# A helical minibinder against PRTRC system protein C

The surface covered by the binder on PRTRC system protein C, from Gammaproteobacteria, combined loops near the start of the chain, a short helical stretch rich in polar residues, and neighboring strands. An 88-residue minibinder lay across it, mainly through its second and third helices.

Target sequence, possibly one domain of the protein: MQTINLLRRTFKIGSAIVDDPVPGLPLETAQQILSATYPQVRWTTLYETDGLLVGNTLQYEFLIPPVKTNG

Starting binder: SLSPEERAEAEALKEEIFEAAVRELAKYGVDDEEEIRRWLEERVAPSVAHDIKKAFRIKSPAARRRARERSLNLHVLLLANYILMARQ

Structures and outcomes alike were computed, not measured, so every change in binding reflects a model's judgment of the interface.

At the start, binder helix 2 met target P26, E28, Y47, T49 and D50, while helix 3 ran from target T49 and E48 toward L7, L6 and G24. Each mutant was made from, and compared with, the best design so far, called the incumbent. All substitutions were in the binder.

## 1. Positions 74 and 82

The first mutant combined L to Q at position 74 with Y to E at position 82, both in helix 3. L74 had packed against target T49, and Y82 had rested on target E48 and hydrogen-bonded to it. The pair was predicted to make the binder inferior to the incumbent.

No reliable pose emerged. A polar group in a packing site and a carboxylate near E48 were both plausible liabilities, but their effects could not be separated.

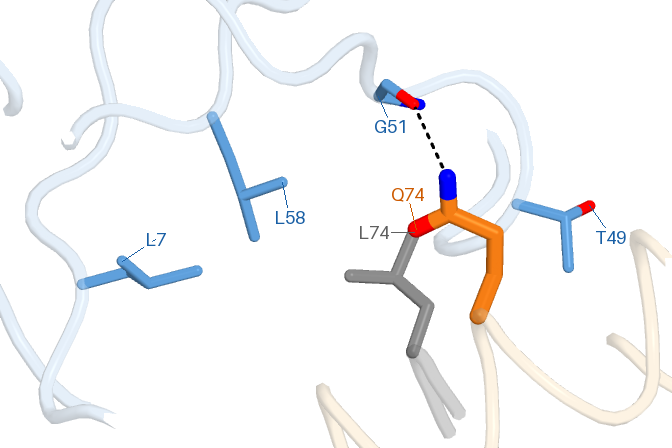
L to Q at position 74 with target L7, T49, G51 and L58; the old side chain is gray, the new one orange and the target's residues blue. The close-ups each come from a single predicted structure, whose polar contacts are dashed; the discussion ignores those that don't recur across predictions.

## 2. Positions 26 and 69

A to G at position 26, in helix 1, came with E to Q at position 69, in helix 3. Neither original residue touched the target consistently. The computed verdict for binding was improvement, and this mutant became the incumbent.

The new residues also stayed clear of the target. Elsewhere, binder N81 gained packing on target L7 and binder M85 on target L6, while binder R43 approached the like-charged target R9. The helices may have settled differently, but the contacts pointed to neither substitution as the cause.

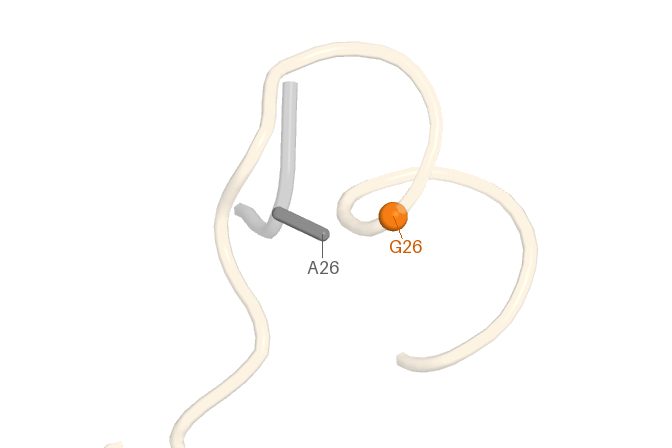
A to G at position 26, with no target residue near enough to be drawn.

## 3. Position 44

V to L at position 44 replaced a helix 2 residue that had no steady contact with the target. The variant was predicted to bind much more strongly than the incumbent and took its place.

L44 packed on target E48. Binder Y82 added a hydrogen bond to target R9 and packing on G24, while binder R43 bonded to the backbone of target L25 and left the vicinity of R9. Leucine's extra reach probably closed a gap: even a charged residue such as glutamate offers methylene groups for nonpolar packing.

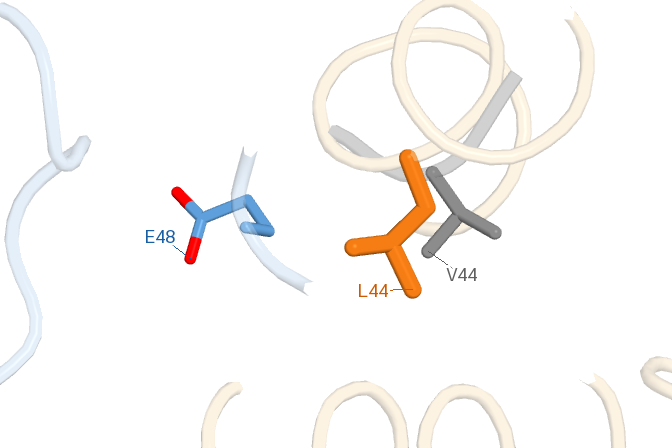
V to L at position 44 with target E48.

## 4. Position 50

H to W at position 50 enlarged a helix 2 ring that had lain against target Y47. The prediction was a poorer binder than the incumbent.

W50 still packed on Y47 and added a hydrogen bond to target D50, but binder R43 lost a bond to the backbone of target G24. The rigid, bulky indole may have shifted the helix, although the contacts did not clearly explain the decline.

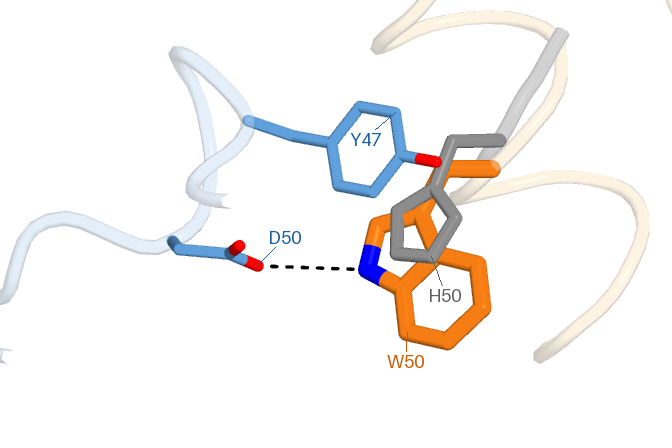
H to W at position 50 with target Y47 and D50.

## 5. Positions 78 and 82

L to F at position 78 accompanied Y to I at position 82. L78 had packed on target E48 and T49; Y82 had packed on G24 and E48 and hydrogen-bonded to R9 and E48. In the model, the pair made the binder far inferior to the incumbent.

The complex could not be placed with confidence. A phenyl ring might have crowded the space beside E48 and T49, but this mutant alone could not assign the blame.

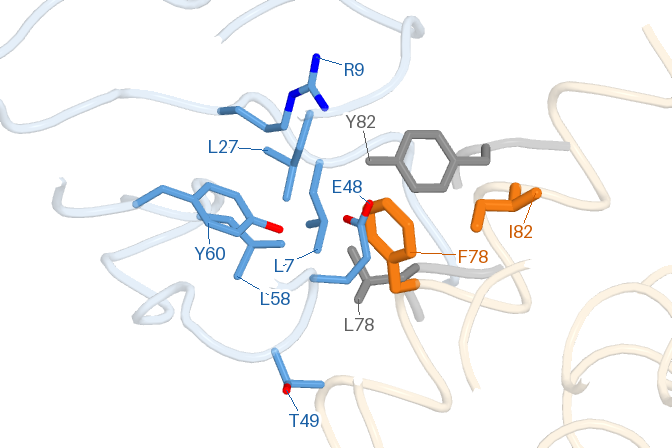
L to F at position 78 and Y to I at position 82 with target residues including L7, R9, E48, T49 and L58.

## 6. Position 74

L to V at position 74 shortened a side chain that packed on target T49. The predicted verdict was severe impairment.

V74 still reached T49, yet binder R43 lost its bond to the backbone of target L25, and binder Y82 no longer packed on G24. Leucine's length and shape probably helped seat helix 3, and valine also favors helices less. Keeping a contact did not guarantee keeping the fit.

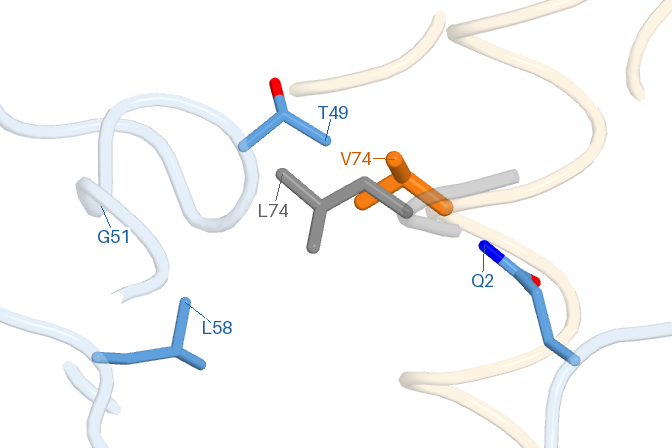
L to V at position 74 with target Q2, T49, G51 and L58.

## 7. Positions 74 and 81

L to Q at position 74 was paired with N to F at position 81. L74 had rested on target T49, while N81 had packed on target L7 and hydrogen-bonded to its backbone. The variant was expected to bind much less strongly than the incumbent.

The model found no convincing arrangement. Phenylalanine's side chain could not replace the hydrogen bond, and glutamine made a packing position polar; either might have mattered.

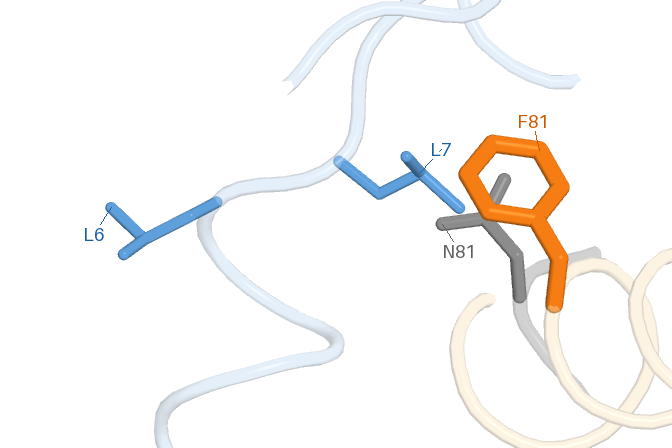
N to F at position 81 with target L6 and L7.

## 8. Positions 51 and 81

D to N at position 51 and N to D at position 81 exchanged an acid and an amide. Binder D51 had hydrogen-bonded to target T49, and N81 had engaged target L7 through packing and a backbone bond. The computed result was a far poorer binder than the incumbent.

Both replacements kept those contacts. However, binder R43 lost its bonds to the backbone of target G24 and L25 and again approached R9, and binder Y82 lost its bond to R9. Placing a charge against L7 may have been costly, but so may removing one at position 51.

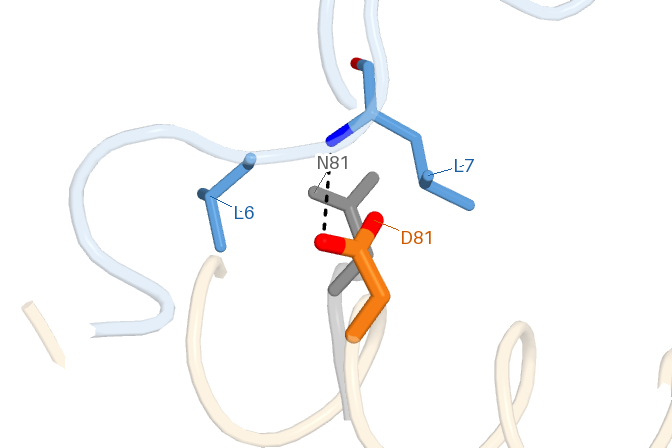
N to D at position 81 with target L6 and L7.

## 9. Positions 44 and 85

L to R at position 44 came with M to L at position 85. L44 had packed on target E48, and M85 on target L6, P23 and G24. For predicted binding, the mutant was far inferior to the incumbent.

No dependable pose was obtained, even though arginine could in principle pair with E48. The space may have suited a compact nonpolar group better, or branched leucine may have fitted the loops less well than flexible methionine.

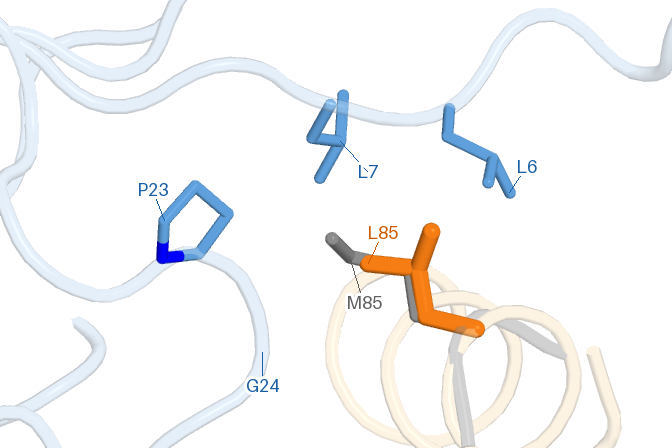
M to L at position 85, laid onto the earlier design's pose, with target L6, L7, P23 and G24.

## 10. Position 50

H to R at position 50 put a long, positive side chain where histidine had packed on target Y47. The modelled verdict was essentially no change, and the incumbent stayed.

R50 kept that packing, hydrogen-bonded to target T49 and formed a salt bridge with D50; binder S47 also packed on Y47. Flexible arginine was perhaps easier to accommodate than tryptophan, while the cost of shedding water and fixing its side chain may have offset the new bonds.

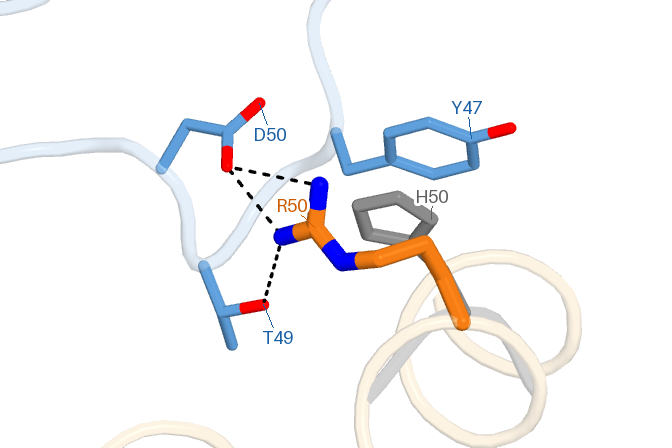
H to R at position 50 with target Y47, T49 and D50.

## 11. Positions 70 and 78

R to E at position 70 was combined with L to I at position 78. In the incumbent, R70 had no steady target contact, whereas L78 packed on target E48 and T49. The variant was predicted to bind more strongly and became the new incumbent.

I78 kept both contacts and also reached target L58. E70 made no lasting contact, and binder R43 lost its backbone bonds to target G24 and L25. Isoleucine's branching plausibly fitted the hydrophobic surface better, although the charge reversal could also have contributed.

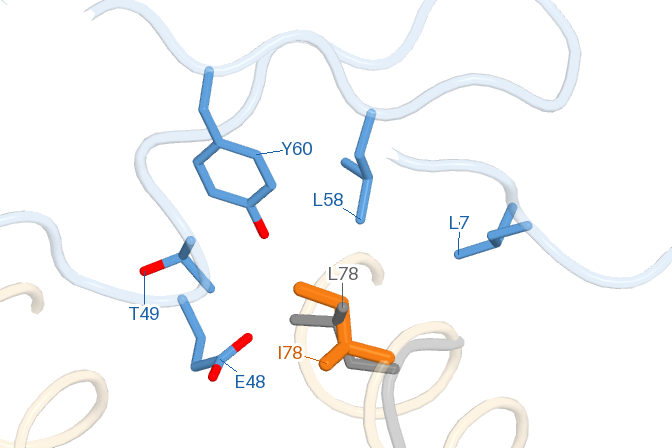
L to I at position 78 with target L7, E48, T49, L58 and Y60.

## 12. Position 82

Y to E at position 82, now alone, removed the tyrosine that had hydrogen-bonded to target R9 and E48 and packed on G24 and E48. The prediction was a much poorer binder than the incumbent.

E82 only grazed E48. Binder R43 regained its bond to the G24 backbone and binder S47 packed on target Y47, without compensating. An acid beside E48 was probably unfavorable, despite the positive R9 nearby.

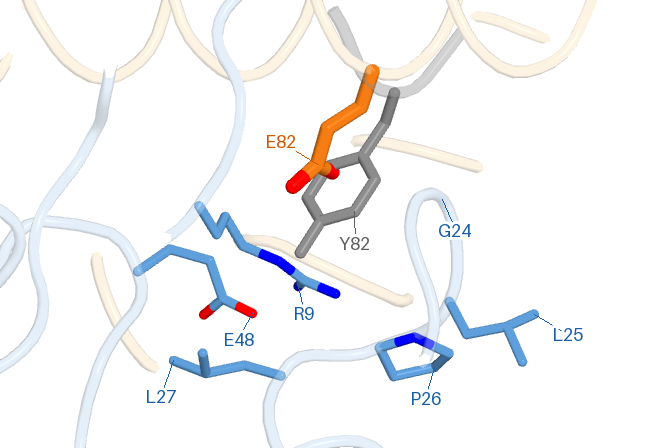
Y to E at position 82 with target R9, G24, L25, P26, L27 and E48.

## 13. Positions 48 and 51

V to I at position 48 and D to E at position 51 each lengthened a helix 2 side chain. V48 had no regular target contact, and D51 hydrogen-bonded to target T49. The pair left predicted binding on par with the incumbent and was not kept.

I48 remained out of contact. E51 preserved the hydrogen bond and added packing on T49, but came close to the like-charged target D50. Gain and repulsion may have cancelled.

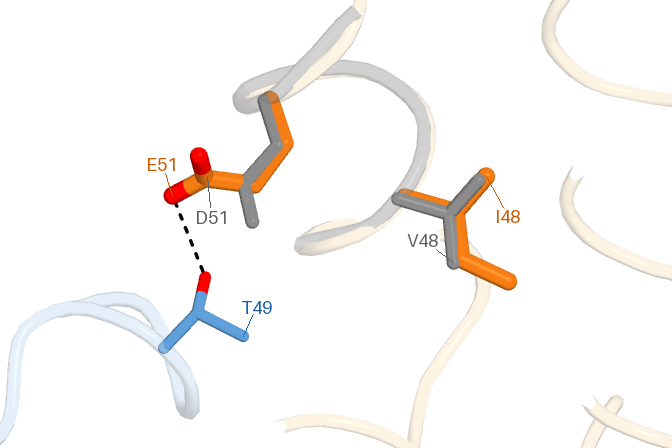
D to E at position 51 and V to I at position 48 with target T49.

## 14. Position 43

R to Y at position 43 replaced a helix 2 residue that packed on target P26. The computed verdict was no real change, so arginine was retained.

Y43 packed on P26 too. Binder W39 joined it there, while binder S47 packed on target Y47 and binder Y82 on target L25. These additions brought no evident benefit; the proline apparently accepted either an aromatic ring or arginine's long side chain.

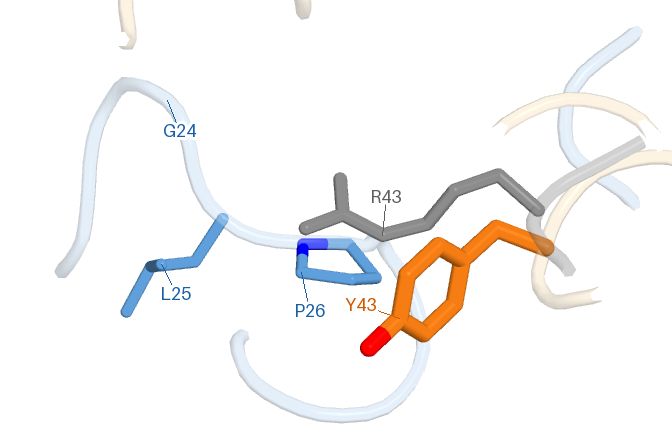
R to Y at position 43 with target G24, L25 and P26.

## 15. Position 82

Y to I at position 82 exchanged the tyrosine touching target R9, G24 and E48 for a smaller, nonpolar residue. The variant was predicted to bind about as strongly as the incumbent, which remained in place.

I82 made no steady contact, while binder R43 recovered its backbone bonds to target G24 and L25 but neared R9. Tyrosine thus appeared dispensable, suggesting that glutamate's penalty came from its charge. The result also cast suspicion on F78 in mutant 5, although that mutant had a different parent.

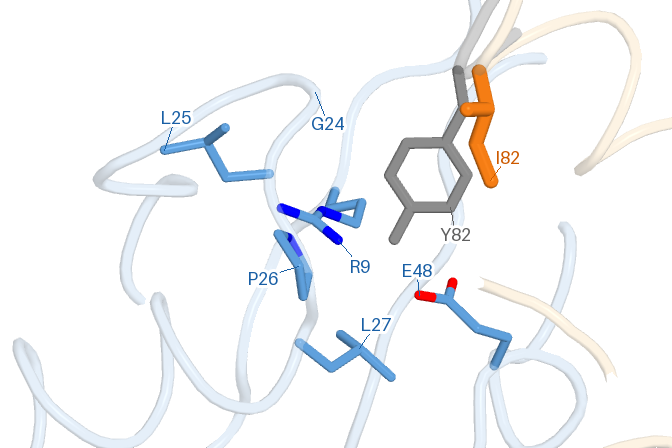
Y to I at position 82 with target R9, G24, L25, P26, L27 and E48.

## 16. Positions 47 and 54

S to T at position 47 accompanied K to Q at position 54, both in helix 2. S47 had only brushed target Y47, E48 and T49, and K54 had lightly touched D50. The model indicated a poorer binder than the incumbent.

T47 packed on E48 and T49, Q54 had no steady contact, and binder P46 lost its packing on target Y47. The added methyl group may have displaced the helix, or removing lysine may have weakened attraction to the acidic patch.

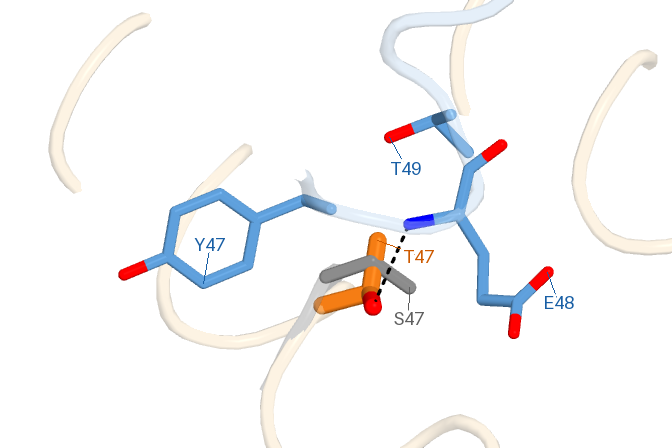
S to T at position 47 with target Y47, E48 and T49.

## The resulting design

The best design was mutant 11. It carried A to G at position 26, V to L at 44, E to Q at 69, R to E at 70 and L to I at 78. Its modelled interface was confident, and it was predicted to bind far better than the starting design.

Final binder: SLSPEERAEAEALKEEIFEAAVRELGKYGVDDEEEIRRWLEERLAPSVAHDIKKAFRIKSPAARRRARQESLNLHVLILANYILMARQ

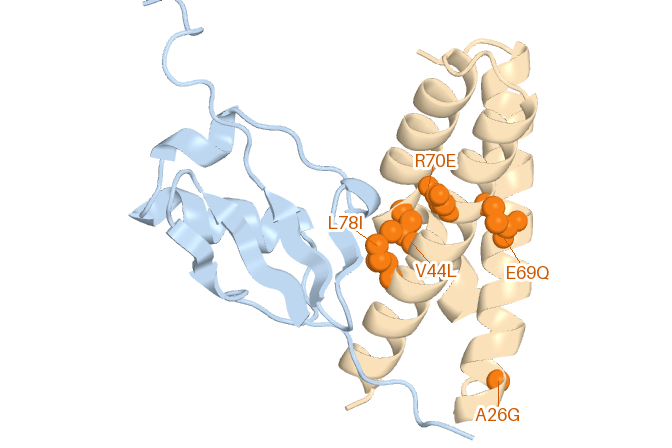
The whole final complex, with the target pale blue, the binder pale orange and the side chains that differ from the start as orange spheres.

## What the target wants from a binder

The predictions favored well-fitted aliphatic side chains around target E48 and T49. The clearest evidence supported leucine at binder positions 44 and 74, where valine fared much worse. Isoleucine at 78, reaching target L58, was favored as part of a pair.

Around this center, the favored design kept an acid at 51 bonded to target T49, asparagine at 81 against L7 and its backbone, and methionine at 85 on P23 and G24, although none was tested alone. There was more latitude at 43 (arginine or tyrosine), 50 (histidine or arginine) and 82 (tyrosine or isoleucine).

The predictions argued against an acid at 82 and tryptophan at 50. On the weaker evidence of paired substitutions, they also discouraged glutamine at 74, phenylalanine at 78 or 81, aspartate at 81 and arginine at 44. Overall, they favored close fit at the center over additional bonds around the rim.